What does the binder cover on its target, an imelysin-like domain-containing protein from Pseudomonas? It covers a mostly helical surface where greasy patches sit among charged side chains. Structures and outcomes alike are computed, not measured: every effect on binding is read from how a structure prediction model rates the modelled interface.

Target sequence: MRLIHPLFRAGVALCLAGLVSLQAMAGPSFDANRKELEKLSANAGAELHRGFQKSHEMLMYLELKDAPHATEAKAAALQHFNESIALFKNVSEIAPDRKIAYPPGDDRDQDALAAFQERLKEMDIARPTTEKELAELAVKAVTRHLYVLEKSSFKATRADYPALRKVLRSQALLLDLGILTSIVWSLSADQPDTPAKTGAEQ

Starting binder sequence: MKTKEEYKKELKELRDELFDIIKKLYKLIDKLEEEDNEDLLRPIRKTYIEFLKIRSKYEYVSKEARRSSRRKSS

Predicted starting complex, target first:
Amino acid sequence: MRLIHPLFRAGVALCLAGLVSLQAMAGPSFDANRKELEKLSANAGAELHRGFQKSHEMLMYLELKDAPHATEAKAAALQHFNESIALFKNVSEIAPDRKIAYPPGDDRDQDALAAFQERLKEMDIARPTTEKELAELAVKAVTRHLYVLEKSSFKATRADYPALRKVLRSQALLLDLGILTSIVWSLSADQPDTPAKTGAEQ
Amino acid sequence: MKTKEEYKKELKELRDELFDIIKKLYKLIDKLEEEDNEDLLRPIRKTYIEFLKIRSKYEYVSKEARRSSRRKSS
Repeated sequence: MRLIHPLFRAGVALCLAGLVSLQAMAGPSFDANRKELEKLSANAGAELHRGFQKSHEMLMYLELKDAPHATEAKAAALQHFNESIALFKNVSEIAPDRKIAYPPGDDRDQDALAAFQERLKEMDIARPTTEKELAELAVKAVTRHLYVLEKSSFKATRADYPALRKVLRSQALLLDLGILTSIVWSLSADQPDTPAKTGAEQ
Repeated sequence: MKTKEEYKKELKELRDELFDIIKKLYKLIDKLEEEDNEDLLRPIRKTYIEFLKIRSKYEYVSKEARRSSRRKSS
């Protein structure tokens, strides 16, 4: 039973999707639902990352005063964020209601966990207590950012400045949640990787 | 080949570095919001690049840690 290759699922560790899949409590065996959860989470994370890359290109073109290419990069970022949201929704549909823990860590971890709580408060998002709720957090967080970016309009002029500041803060907040989620899950997965198996080990 | 403890230490160090970068990013954005100074856009973008590079390194090390664990358990 527990001899189905124990693992921390490979994936995008700082991406919200990868963190959901990989931060399940240590040592659960794979089953078909867990395998599909890992695939969806990895794909959602990859799309989120591509969205961040396109947002970075958009910022580069705004620095260069190249509004047409900034507009193209914005459209590409929106497409990747939309796909990421759809994949995170599929993750949330199959993610279990398994509880997650918030164990203590060192001083740096405590500082980061305090920041995590402040960021959730800023977003008006309740602290997740289960794997399903963490997947739902990913949906909410990326959706919030998508809305901020979608409502912006950039002409590569000084008039863009207020909208750009709003987008930059929203993007930083989303990246921050990725880190903080990773810390929470890392501390929760501080159990041995290989629980005792019946019989032989390879 | 690295041990599980060596991987955990490396991942912890990268996580701490990412947290320091994001704090720097918030400070720059706060300054941008307080000042009408578009010269801050370039440092902000460069800080995002730095973040994405370290994040990719974290992902690579995380994958290697899991592959190493699988090899040891099989």

On the target, L164, L168, A172, L175 and I179 form a greasy strip, with F52 and H56 close to the same binder helix. Around them lie acidic residues (E63, D106, D109, D190) and basic ones (R108, R158, R165, R169). The binder is a small protein that lays two helices, joined by a loop, across this surface. Each mutant below starts from the current lead, which at first is the starting design.

## R55→Y

If R55→Y were adopted, would it be worth keeping for binding purposes?

Prediction: No, binding declines sharply with it, and the current lead stays. R55 sits in the binder's helix 2, where it packs against target L14 and hydrogen-bonds to target H49. The substitution trades a long, positively charged side chain for a neutral aromatic one. The model finds no trustworthy placement for the mutant, so there are no new contacts to explain the drop.

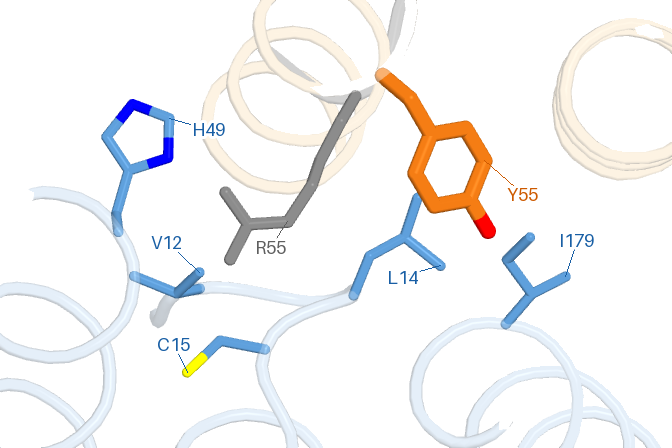
R55→Y, with the old side chain in gray, the new one in orange and target residues including L14 and H49 in blue, laid onto the earlier design's pose. Throughout, dashed lines are the polar contacts of just the one model drawn; the text goes by what most predictions agree on, which may be fewer bonds.

## F19→W/Y48→F

Assuming the F19→W/Y48→F mutant were built, would it beat the current lead at binding the target?

Prediction: Most likely, yes; it ranks better, and both substitutions carry forward. In helix 1, F19 touches target D111 and A112; W19 hydrogen-bonds to D111 and packs on A112 and A115. In helix 2, Y48 lies on target H56, Q171 and L175; F48 keeps these and adds F52 and S55. Wider aromatic contact may explain the gain, even though binder D36 loses its salt bridge with target R158. The two changes arrive together, so neither can claim the credit.

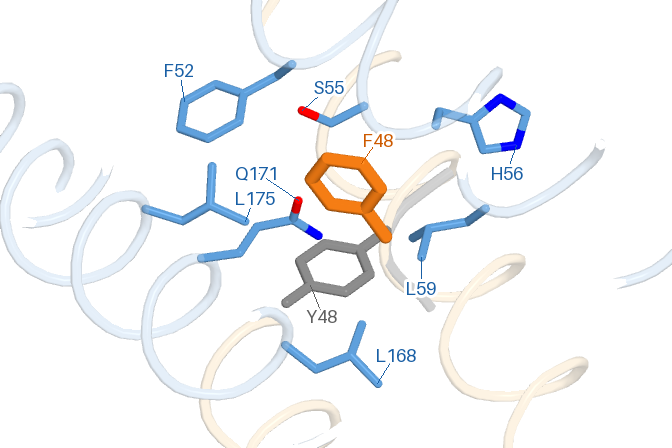
Y48→F, shown with target residues including F52, H56, Q171 and L175.

## I44→V

How is the thermodynamic favourability of binding affected by I44→V?

Prediction: It goes down, by a large margin, and the current lead stays. I44 is in helix 2 and packs against target L168. Valine is just as greasy but one carbon smaller, so it probably fills the space beside L168 less well. The model no longer settles on a reliable pose, which leaves that reason untested.

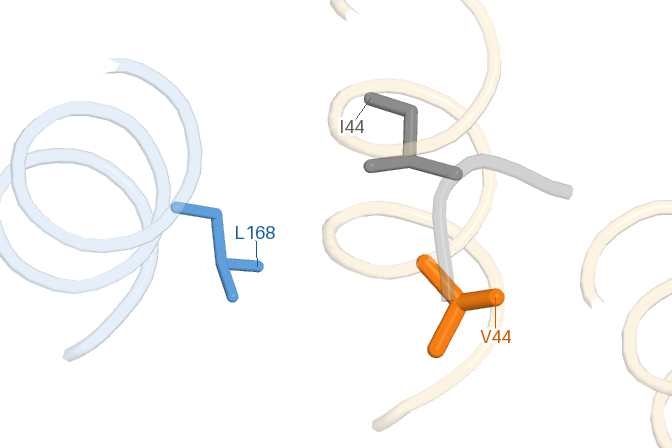
I44→V, shown with target residue L168.

## F51→V

Evaluate how F51→V affects this binder compared with the current lead.

Prediction: It probably underperforms the reference, and by a lot, so F51 stays. This helix 2 phenylalanine rests on target L175 and I179. Valine remains greasy but lacks the ring and much of the bulk, and the likely cost is lost contact with those two residues. Again the model gives no dependable pose to check this against.

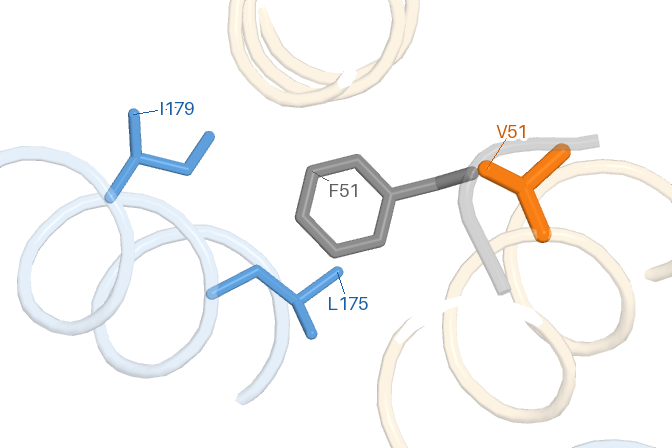
F51→V, shown with target residues L175 and I179 and laid onto the earlier design's pose.

## L18→V

Would L18→V disrupt binding to the target?

Prediction: Yes, binding is disrupted, and the mutant ranks plainly worse than the current lead, which stays. L18 lies in helix 1 against target I179, and V18 still touches I179. The differences show up elsewhere: the pose shifts, binder K12 loses its salt bridge with target D109, and D16 loses both its backbone hydrogen bond to R108 and its packing there. The smaller side chain may seat the helix less well, with the charged contacts paying for it.

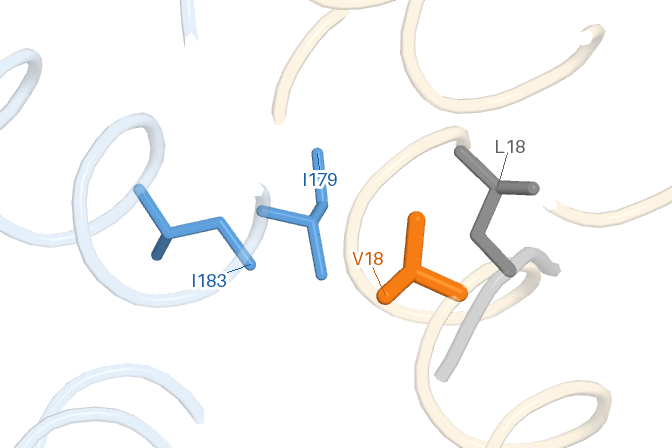
L18→V, shown with target residues I179 and I183.

## K8→L/K23→R

Would K8→L/K23→R strengthen how the binder grips the target?

Prediction: No, it weakens the grip severely, and neither substitution is kept. Both positions are in helix 1. K8 forms a salt bridge with target D190; K23 forms one with D111 while sitting near the like-charged R108. In the mutant, neither new side chain holds a steady contact, and the whole pose is different. Leucine cannot replace the charge of K8, but K23→R keeps its charge, so the contacts do not say which change does the damage.

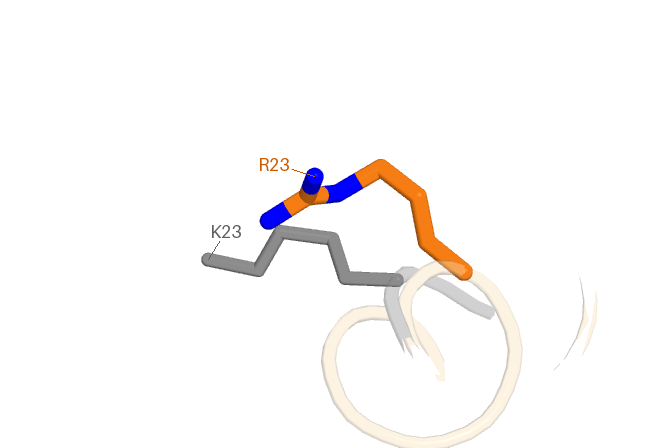
K23→R, with the old binder laid onto the new pose and no target residue close enough to be drawn.

## D20→E/R45→Y

If D20→E/R45→Y were adopted, would it be worth keeping for binding purposes?

Prediction: No, binding declines plainly with it, and the current lead stays. In helix 1, E20 keeps the salt bridge that D20 makes with target R108. In helix 2, R45 hydrogen-bonds to target H56, forms a salt bridge with E63, and packs on H56, L59, M60 and E63; Y45 keeps only the packing on H56 and L59. Losing the positive charge opposite E63 is the likelier cause, though the pair is not separated.

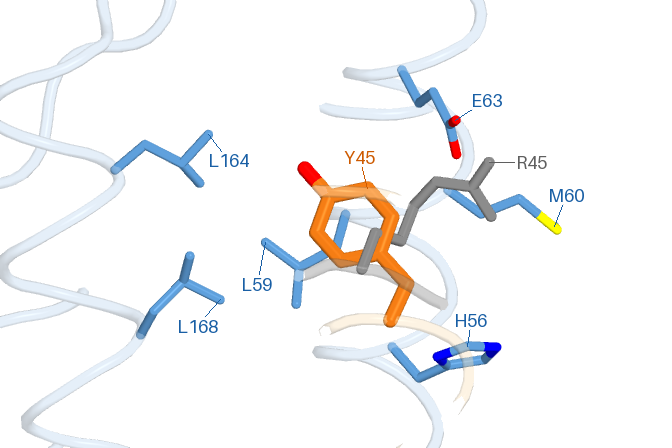
R45→Y, shown with target residues including H56, L59, M60 and E63.

## L41→F

Assuming the L41→F mutant were built, would it beat the current lead at binding the target?

Prediction: Most likely, yes; it ranks better, and F41 joins W19 and F48 in the new lead. L41, near the start of helix 2, packs on target L164 alone. F41 reaches Y161, L164 and L168. The larger aromatic side chain probably covers more of this greasy patch, and as the only substitution here it can be credited with the gain.

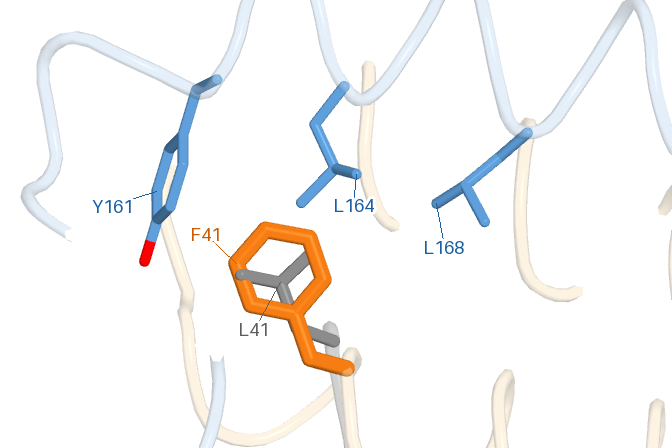
L41→F, shown with target residues Y161, L164 and L168.

## K27→E/R45→V

How is the thermodynamic favourability of binding affected by K27→E/R45→V?

Prediction: It goes down plainly, and the current lead stays. K27, in helix 1, has no steady target contact before or after the change. R45, in helix 2, gives up its hydrogen bond to target H56 and its salt bridge with E63, and V45 packs only on L59. Suspicion falls on the loss of charge at 45, although K27→E also reverses a charge and is not tested alone.

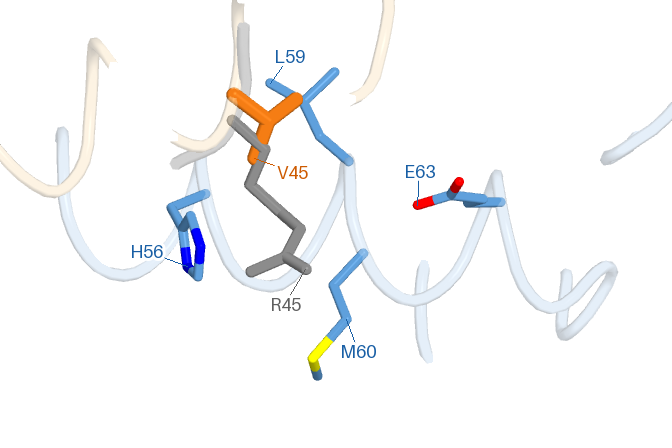
R45→V, shown with target residues H56, L59, M60 and E63.

## L25→F/R45→V

Evaluate how L25→F/R45→V affects this binder compared with the current lead.

Prediction: It probably underperforms the reference by a wide margin, and neither substitution is kept. F25, in helix 1, still packs on target A172, as L25 does. V45 again keeps only L59, without the polar contacts to H56 and E63. Elsewhere, binder E38 loses its hydrogen bond to target Y161, and F41 loses its packing on L168. The lost charge at 45 plausibly contributes, but the share due to F25 is unknown.

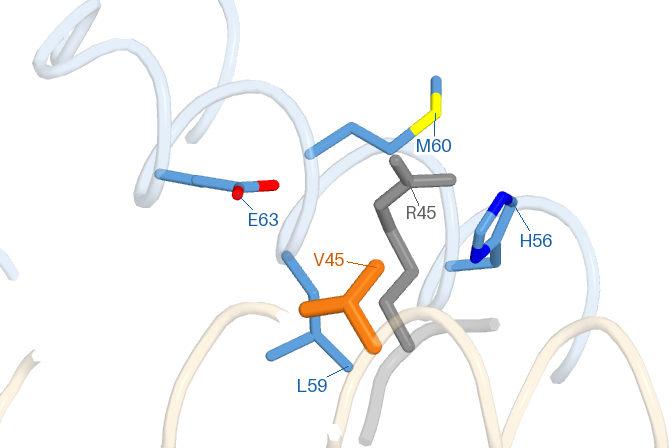
R45→V in the mutant that also carries L25→F, shown with target residues H56, L59, M60 and E63.

## K23→D/N37→D

Would K23→D/N37→D disrupt binding to the target?

Prediction: Yes, binding is disrupted, and this mutant ranks plainly below the current lead, which stays. K23, in helix 1, sits near target R108, a like charge. An acid there looks attractive on paper, yet D23 hardly meets R108. N37, in the loop, has no steady contact either way. The pose shifts, and binder D16 loses its backbone hydrogen bond to R108 and its packing there. The contacts do not show which substitution is responsible.

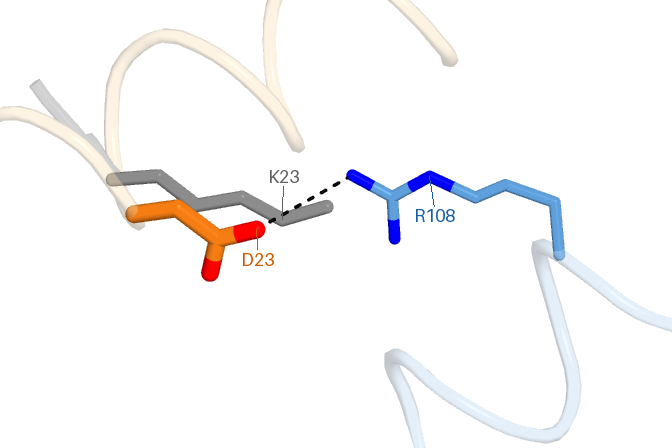
K23→D, shown with target residue R108.

## L32→F

Would L32→F strengthen how the binder grips the target?

Prediction: No, binding stays roughly where it was, so the current lead is unchanged. L32, late in helix 1, only grazes target L168. F32 packs on Y161, L164, R165 and L168, and its backbone hydrogen-bonds to R165. Meanwhile, binder E38 loses its hydrogen bond to Y161 and its packing there. The extra aromatic contact may simply be offset by such losses.

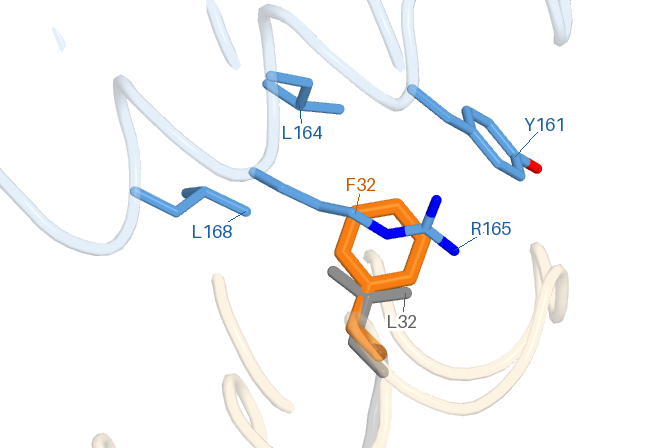
L32→F, shown with target residues Y161, L164, R165 and L168.

## I49→G

If I49→G were adopted, would it be worth keeping for binding purposes?

Prediction: Not especially; binding barely changes, and the current lead keeps I49. This helix 2 isoleucine packs on target H56, while glycine, with no side chain to speak of, scarcely reaches it. Binder L52 now packs on H56, which may cover part of the loss.

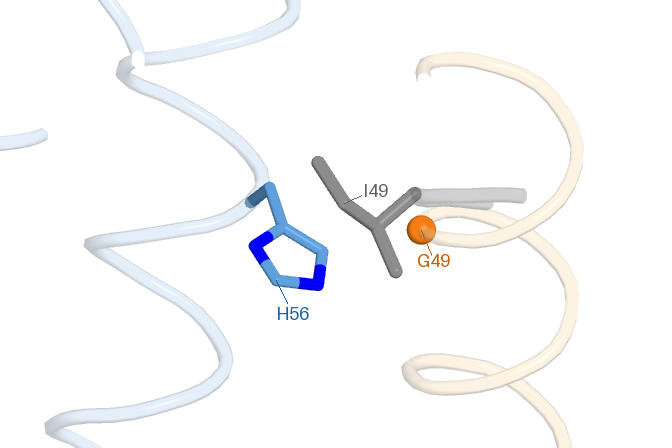
I49→G, shown with target residue H56.

## L25→F/E59→H

Assuming the L25→F/E59→H mutant were built, would it beat the current lead at binding the target?

Prediction: Probably not; it would fall plainly short, and neither substitution is kept. In helix 1, F25 holds on to target A172 and adds L175. Near the far end of helix 2, E59 packs on G11, V12 and L14, whereas H59 has only a faint contact with S182. The lost packing at 59 is a reasonable suspect, but the two changes are not separated.

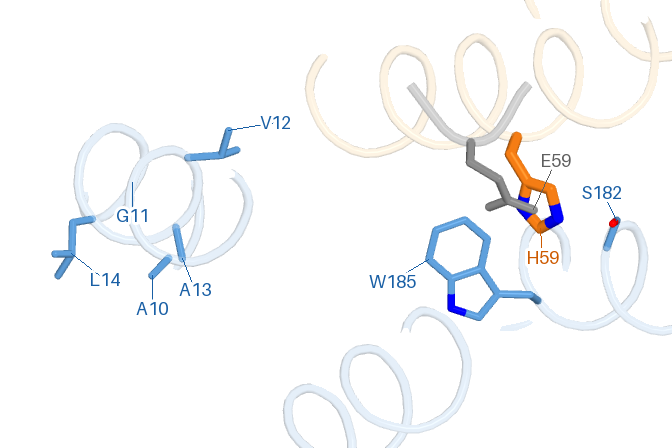
E59→H, shown with target residues including G11, V12, L14 and S182.

## K8→P

How is the thermodynamic favourability of binding affected by K8→P?

Prediction: It goes down plainly, and the current lead stays. K8, early in helix 1, forms a salt bridge with target D190, and P8 makes no steady contact. New contacts from binder W19 and K23 to target D111 do not make up for it. The missing positive charge is a likely reason, though proline also tends to disturb helices.

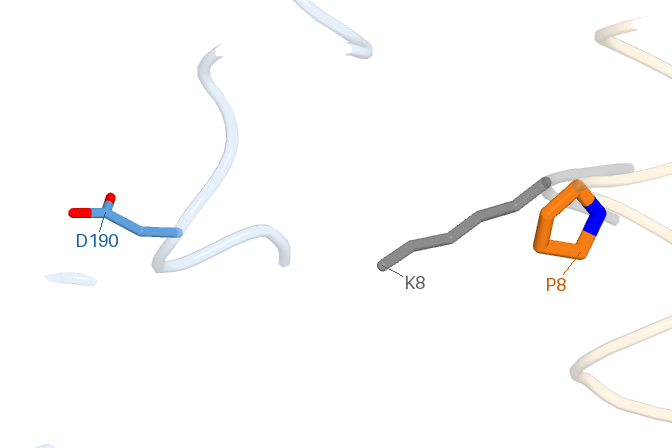
K8→P, shown with target residue D190.

## Which design leads at the end?

The overall best is the starting design with F19→W, Y48→F and L41→F. It is predicted to bind better than the start, and its modelled interface is confident.

Final binder sequence: MKTKEEYKKELKELRDELWDIIKKLYKLIDKLEEEDNEDLFRPIRKTFIEFLKIRSKYEYVSKEARRSSRRKSS

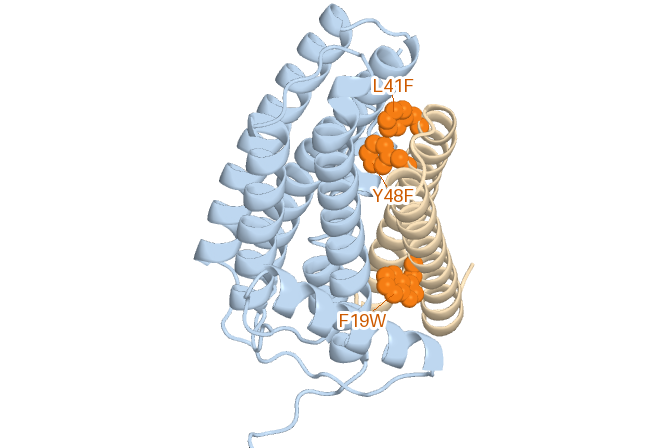
The whole final complex, with the target in pale blue, the binder in pale orange and the side chains that differ from the start as orange spheres.

## What does this target want from a binder?

The predictions favor full-sized greasy side chains facing the target's strip from L164 to I179. Binder positions 18, 44 and 51 each lose out when trimmed to valine, most heavily at 44 and 51. Position 41 favors phenylalanine over leucine. Tryptophan at 19 and phenylalanine at 48 are favored as a pair.

More aromatic surface is not always better. Phenylalanine at 32 changes little, tyrosine at 55 is strongly disfavored, and phenylalanine at 25 appears only in losing pairs.

Charge matters at the edges. Lysine at 8, facing target D190, is best kept: both replacements lose, one of them alone. Arginine at 45, facing E63 and H56, also looks worth keeping, since tyrosine and valine both lose there, though always alongside another change. Arginine at 55 is favored over tyrosine. At 23, neither arginine nor aspartate helps in the pairs tried, so matching charges on paper is a weak guide.

Position 49 tolerates even glycine, which makes it a freer place to vary. What to avoid, on these predictions, is shaving the greasy core of the interface or giving up a charged side chain that already has an opposite partner.